# Side-chain replacements in a minibinder against UPF0102 protein GM3708_362

The target is UPF0102 protein GM3708_362, from Cyanobacteriota.

Target sequence: MENIGHLGEKVIAQWLIRKGYDILYFRWRCRWGEIDLIAKDNKSDILIFIEVKTRKIRNWDSDGIFAINDTKQEKLLLTAETFLSENSSFSNLNCRFDIALLNYYKKSSFNQEETTFIINDKNISYQGYQFCIIDYIENAFN

Starting minibinder sequence: MKLSLEIEETEERIIATLTDLETGEVERVSVPRTEKNFIRLNVFRLFVRMGANREQREKHRKQIKRFLKR

Co-folded model of the target and the binder:
């Protein structure tokens, strides 16, 4: 059983891999919260914490901004700080927090077992869904 | 240990310098001025590199929050 948010995270991870990133963790968790993806850009040696927002194509409206309320931002930052404390070898890397925005729709195909990513720029087919990366916002919040 | 955090804002960059006053060790990070809001995580990693405990990191978080509100 695969929820759509998990599939969206895998889609972003694969897209980032094609851009030259190493994916270090999925859904890294501590008492403060959870970070959807943690990656490293090997070209620039930057550690990147990523929040992935996945929405049905019709649920994306005029709120195209990815506003995360102050309470959620604080929890995400505390989670990232906890990660650095527990994984101090990464403390040598500059850090940023990014937000990936996806929409999706279910394809007419019923092959839900397909593990192949079909990537055309920001349009990705995976597991019977068509995903579109609407925006990828580097340095999205503090 | 005794740590001192200094935050300097120039025309192009924000520079944070963490000094261990007992050993003289210094750790430094800078971010572009347009990305001021990322100094929190990047200063936090300096505290990790220096071996600061949780109490030391919490004390300096207030300093960073005040800077960010400016």
């Amino acid at each position: 059983m695969e929820n759509i948010g998990h599939l969206g995270e895998k889609v972003i991870a694969q897209w980032l891999i094609r851009k030259g990133y190493d994916i270090l963790y999925f859904r890294w968790r501590c008492r403060w919260g959870e970070i959807d993806l943690i990656a490293k850009d090997n070209k620039s040696d930057i550690l990147i914490f990523i929040e992935v927002k996945t929405r049905k194509i019709r649920n994306w409206d005029s709120d195209g901004i990815f506003a995360i309320n102050d309470t959620k931002q604080e929890k995400l930052l505390l989670t990232a700080e906890t990660f650095l404390s527990e994984n101090s070898s990464f403390s040598n890397l500059n850090c940023r927090f990014d937000i990936a925005l996806l929409n999706y729709y279910k394809k007419s195909s019923f092959n839900q077992e397909e593990t192949t990513f079909i990537i055309n720029d920001k349009n990705i087919s995976y597991q019977g869904y068509q995903f579109c990366i609407i925006d990828y916002i580097e340095n999205a919040f503090n | 240990m005794k740590l001192s955090l200094e935050i300097e804002e120039t025309e192009e960059r924000i520079i944070a310098t963490l000094t261990d006053l007992e050993t003289g060790e210094v750790e430094r990070v800078s971010v572009p001025r347009t990305e001021k809001n990322f100094i929190r995580l990047n200063v936090f990693r300096l505290f990790v590199r220096m071996g600061a405990n949780r109490e030391q990191r919490e004390k300096h978080r207030k300093q960073i929050k005040r800077f960010l509100k400016r």

Every structure and binding outcome here comes from prediction, and none has been measured.

## Candidate 1: p.Leu41Lys

With p.Leu41Lys, in the binder's first helix, the modelled complex seems more loosely bound than the starting one. A hydrophobic side chain becomes a charged one, but neither design can be placed reliably on the target, so there are no contacts to explain the drop. The starting design remains the running best.

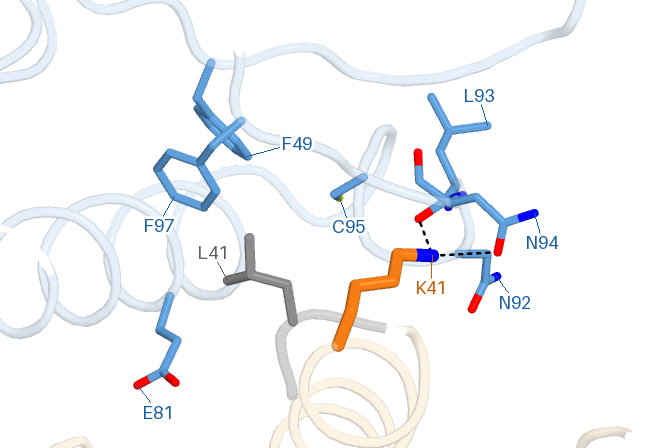
The p.Leu41Lys site, with the old side chain in gray, the new one in orange, and target residues including Phe49, Cys95 and Phe97 in blue. The close-ups each come from a single predicted structure, whose polar contacts are dashed; a bond that most other predictions lack is treated as absent in the text.

## Candidate 2: p.Arg57Phe

Predicted binding goes up with p.Arg57Phe, in the second helix. The binder, previously without a dependable placement, now has one in which Phe57 just grazes the target's Glu81. So faint a contact does not explain the gain, and the effect may be indirect. This candidate becomes the running best.

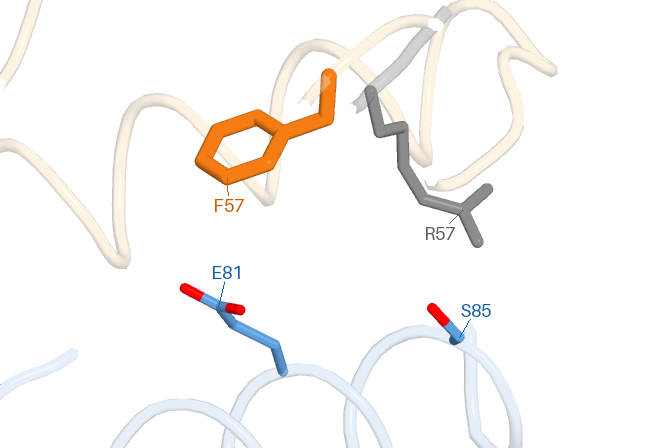
The p.Arg57Phe site with target residues Glu81 and Ser85.

## Candidate 3: p.Phe38Leu

Computed affinity after p.Phe38Leu stands above that of the running best. Both side chains reach from the first helix to the target's Arg96 and Asn139, while the binder's Arg45 stops touching target Cys95. The contacts show no obvious gain, though a large aromatic ring may be a poor match for such polar neighbours. Leu38 is carried forward.

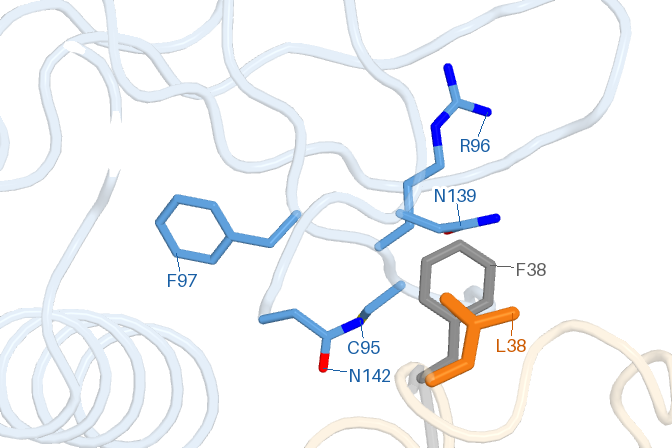
The p.Phe38Leu site with target residues including Arg96, Phe97 and Asn139.

## Candidate 4: p.Val31Ile

Binding after p.Val31Ile is predicted to be about the same. Neither residue, on the third strand, keeps a lasting contact with the target. Elsewhere, gains and losses may cancel: for example, binder Leu41 trades target Leu77 for Leu84 and Phe97, while hydrogen bonds to target Asn139 and Cys95 disappear. Val31 stays.

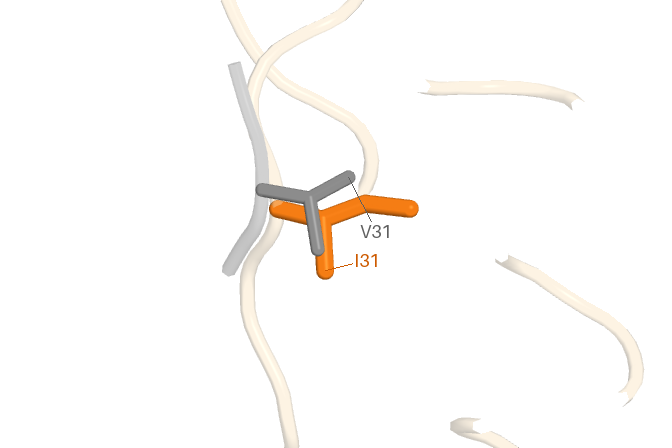
The p.Val31Ile site, with no target residue near enough to draw.

## Candidate 5: p.Leu41Phe

With p.Leu41Phe present, the binder's hold is expected to loosen sharply. In the running best, Leu41 nestles among the target's Phe49, Leu77, Ala80 and Cys95. Phenylalanine leaves the binder without a reliable placement. It is hydrophobic too, so the likely problem is fitting a larger, rigid ring into this patch. Leu41 is kept.

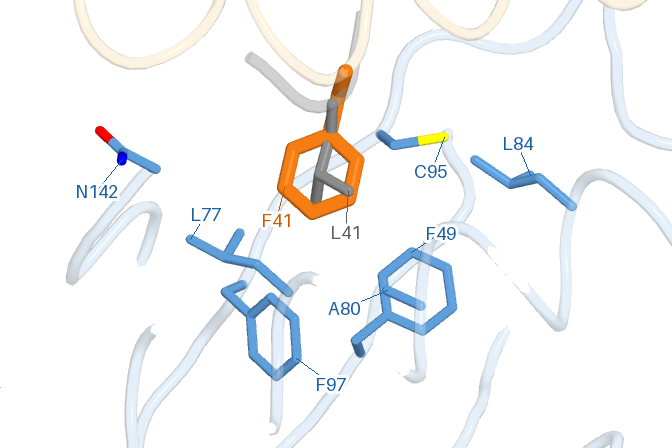
The p.Leu41Phe site with target residues including Phe49, Leu77, Ala80 and Cys95.

## Candidate 6: p.Glu35Lys

With p.Glu35Lys, the predicted complex seems far more loosely bound. Glu35, in a binder loop, hydrogen-bonds to the target's Asn139, whereas the lysine variant finds no convincing position on the target. Lysine reverses the charge and cannot accept a hydrogen bond, and either difference could matter. The replacement is dropped.

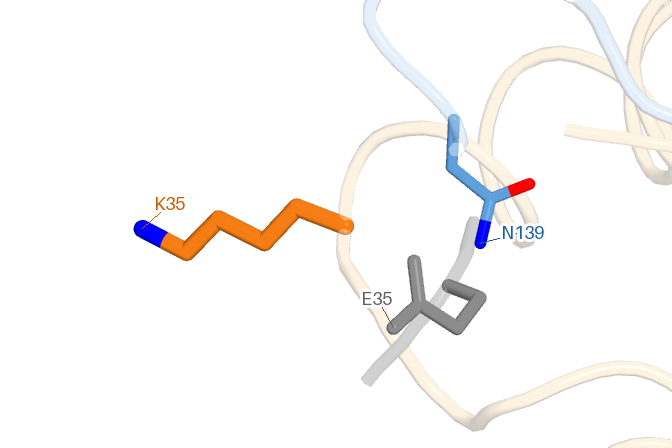
The p.Glu35Lys variant laid onto the earlier design's pose, beside target Asn139.

## Candidate 7: p.Leu41Glu

Modelled binding goes down steeply with p.Leu41Glu. Leucine's contacts with target Phe49, Leu77, Ala80 and Cys95 give way to an uncertain binding arrangement. Burying a carboxylate in these nonpolar surroundings would probably strip it of water with little compensation. Leucine stays.

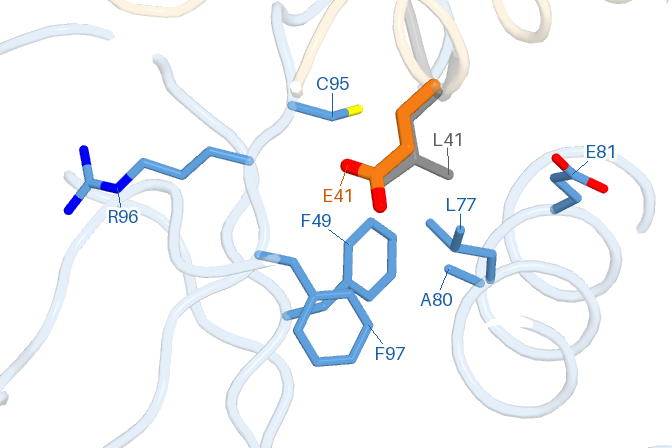
The p.Leu41Glu variant laid onto the earlier design's pose, with target residues including Phe49, Leu77 and Cys95.

## Candidate 8: p.Val48Thr

Predicted affinity after p.Val48Thr stands far below that of the running best. Val48, on the first helix, rests against the target's Ser88 and Ser91, and with threonine the binder no longer docks reliably. The two side chains have similar shapes, which suggests that valine's wholly nonpolar surface matters even beside serines. Val48 is retained.

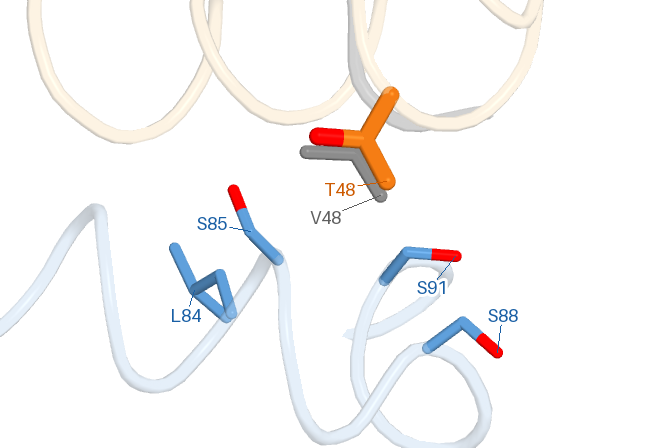
The p.Val48Thr site with target residues Leu84, Ser85, Ser88 and Ser91.

## Candidate 9: p.Arg61Asn

Binding after p.Arg61Asn is computed to be weaker. Arg61, on the second helix, forms a salt bridge with the target's Glu74, while the variant has no trustworthy placement. Short, neutral asparagine cannot supply that charge pairing, a plausible reason for the loss. Arg61 stays.

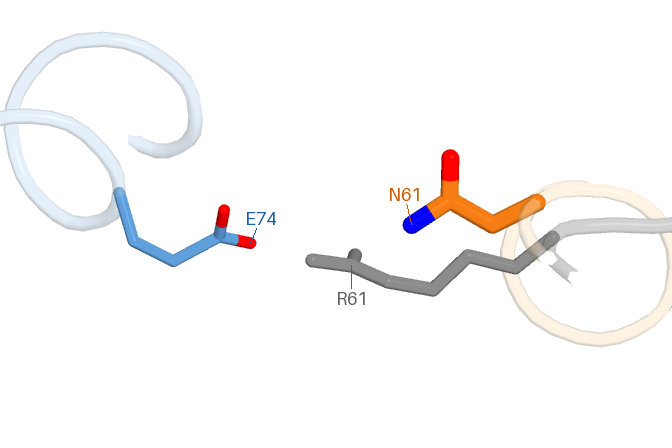
The p.Arg61Asn site with target Glu74.

## Candidate 10: p.Glu35Gln

Provided p.Glu35Gln is present, the binder's hold is predicted to tighten. Glutamine keeps the loop's hydrogen bond to target Asn139, so the contacts alone do not explain the gain. A neutral amide with glutamate's reach may make that bond while giving up its surrounding water more cheaply. Gln35 joins Leu38 and Phe57 in the running best.

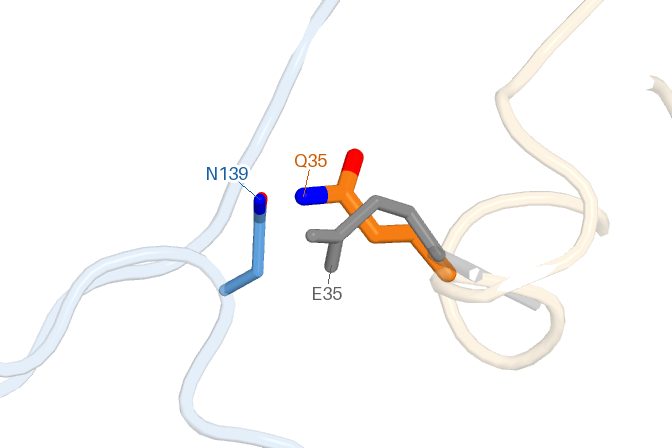
The p.Glu35Gln site with target Asn139.

## Candidate 11: p.Leu38Gln

With p.Leu38Gln, the modelled complex seems much more tightly bound. Like leucine, glutamine lies against target Arg96 and Asn139, but it also hydrogen-bonds to the backbone of target Phe97 and Ala140. Neither a leucine nor a phenylalanine side chain can do this, which probably accounts for the advantage.

Elsewhere, the backbone of binder Ser30 gains a hydrogen bond to target Asn94. Binder Gln35 still touches target Asn139 but no longer hydrogen-bonds to it, and binder Leu41 loses contact with target Ala80. This candidate becomes the running best.

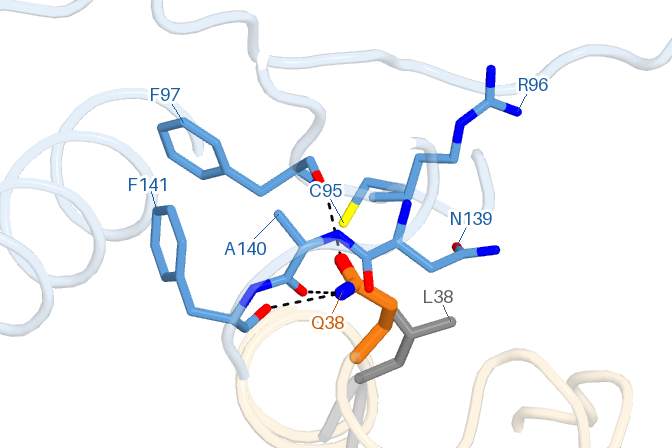
The p.Leu38Gln site with target residues including Arg96, Phe97, Asn139 and Ala140.

## Candidate 12: p.Phe44Met

Predicted binding goes down a long way with p.Phe44Met. Phe44, on the first helix, leans on target Glu81 and Leu84, and methionine keeps both while adding Ser85. However, binder Ser30 loses its bond to target Asn94, and binder Asn37 and Arg54 lose their packing against target Asn142 and Glu81, respectively. The rigid ring may brace the wider interface better than a flexible chain does. Phe44 stays.

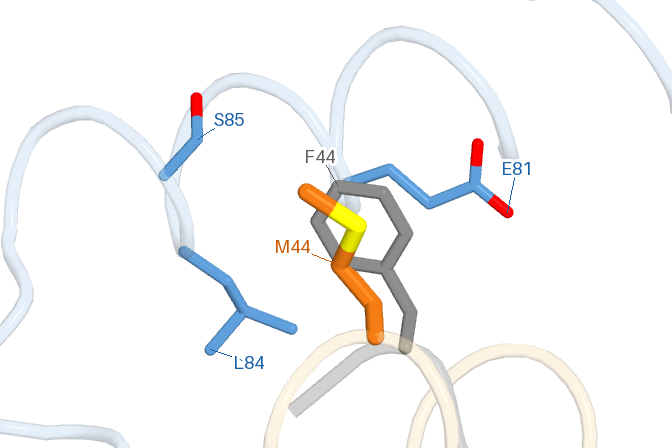
The p.Phe44Met site with target residues Glu81, Leu84 and Ser85.

## Candidate 13: p.Arg54Lys

Computed affinity after p.Arg54Lys stands far below that of the running best. Arg54, on the second helix, lies against target Glu81 and forms a salt bridge with it, whereas lysine only brushes target Trp32. Binder Leu41 regains target Ala80, but binder Ser30 loses its hydrogen bond. Positive charge alone seems insufficient without arginine's reach and broad guanidinium group. Arg54 is kept.

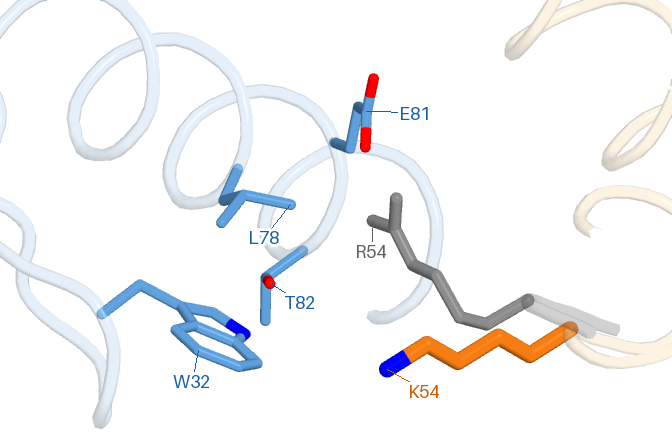
The p.Arg54Lys site with target residues Trp32, Leu78, Glu81 and Thr82.

## Candidate 14: p.Asn42Ser

Binding after p.Asn42Ser is predicted to be much weaker. Asn42, on the first helix, hydrogen-bonds to the backbone of target Cys95. Serine, probably too short, makes no persistent contact. Nearby, binder Gln38 gains a hydrogen bond to target Asn139 but leaves Arg96, and binder Ser30 and Gln35 lose their contacts with target Asn94 and Asn139. Asn42 stays.

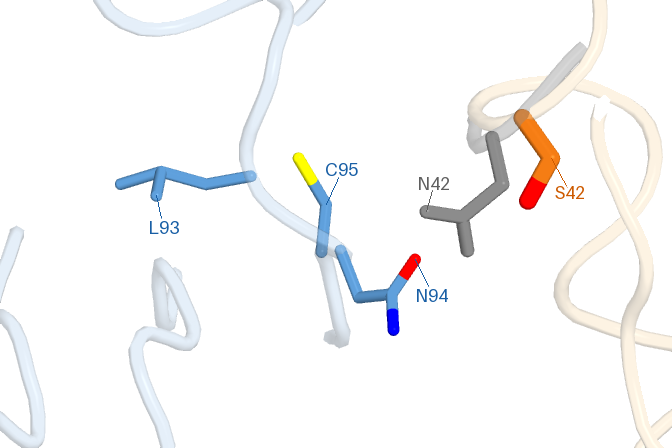
The p.Asn42Ser site with target residues Leu93, Asn94 and Cys95.

## Candidate 15: p.Gln35His

With p.Gln35His in place, the binder's hold is expected to loosen greatly. Histidine touches target Asn139 as glutamine does, but binder Gln38 loses its hydrogen bond to the backbone of target Phe97 and gains one to Asn139. Binder Leu41 also regains target Ala80. The ring may nudge Gln38 away from a more valuable partner. Gln35 is retained.

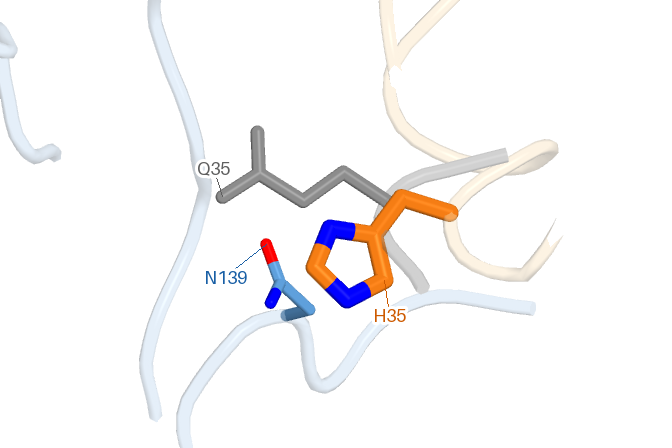
The p.Gln35His site with target Asn139.

## Candidate 16: p.Asn42Tyr

With p.Asn42Tyr, the computed complex seems far more loosely bound. Asparagine's bond to the backbone of target Cys95 is gone, and the binder's position becomes uncertain. Tyrosine is probably too bulky for a spot where serine appears too short. The running best is unchanged.

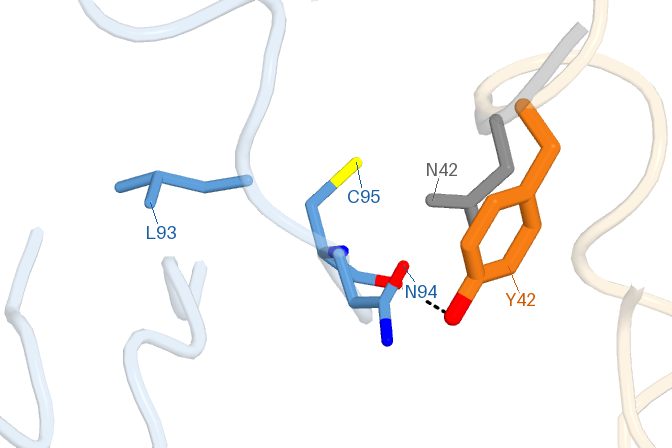
The p.Asn42Tyr site with target residues Leu93, Asn94 and Cys95.

## The design with p.Glu35Gln/p.Phe38Gln/p.Arg57Phe

The best design overall is candidate 11, which carries p.Glu35Gln/p.Phe38Gln/p.Arg57Phe relative to the start. It is predicted to bind far better than the starting design, with a confidently modelled interface.

Its sequence: MKLSLEIEETEERIIATLTDLETGEVERVSVPRTQKNQIRLNVFRLFVRMGANREQFEKHRKQIKRFLKR

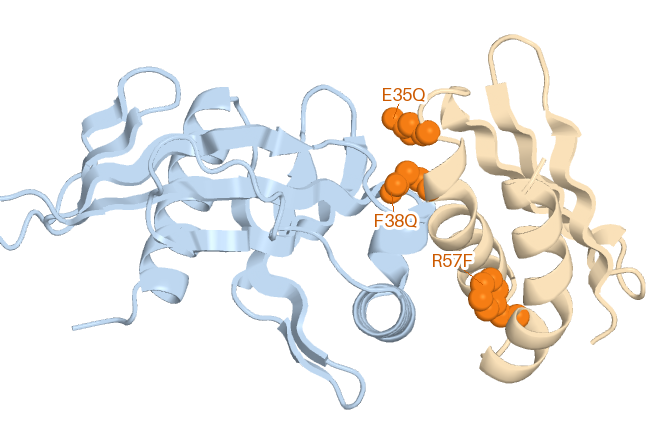
The whole complex, with the target in pale blue, the binder in pale orange and the side chains of p.Glu35Gln/p.Phe38Gln/p.Arg57Phe as orange spheres.

## What this target wants from a binder

The predictions favor an interface built on the binder's first helix, with closely fitted nonpolar side chains: Leu41 against target Phe49, Leu77 and Phe97, Phe44 against Glu81 and Leu84, and Val48 against Leu84, Ser88 and Ser91. Beside these, they favor amides. Binder Gln38 bonds to the target backbone at Phe97 and Ala140, Asn42 does so at Cys95, and the loop's Gln35 rests on target Asn139.

For the target's acidic Glu81 and Glu74, the models prefer arginines at binder positions 54 and 61. Binder Arg40 pairs with both glutamates and Arg45 grips the target between Ser91 and Cys95, though neither was varied. At binder position 57, phenylalanine is favored over arginine for reasons the contacts leave open.

The predictions argue against charge or an aromatic ring at binder position 41, serine or tyrosine at 42, lysine or histidine at 35, and asparagine at 61. They also strongly disfavor several swaps that look mild: methionine at 44, threonine at 48 and lysine at 54.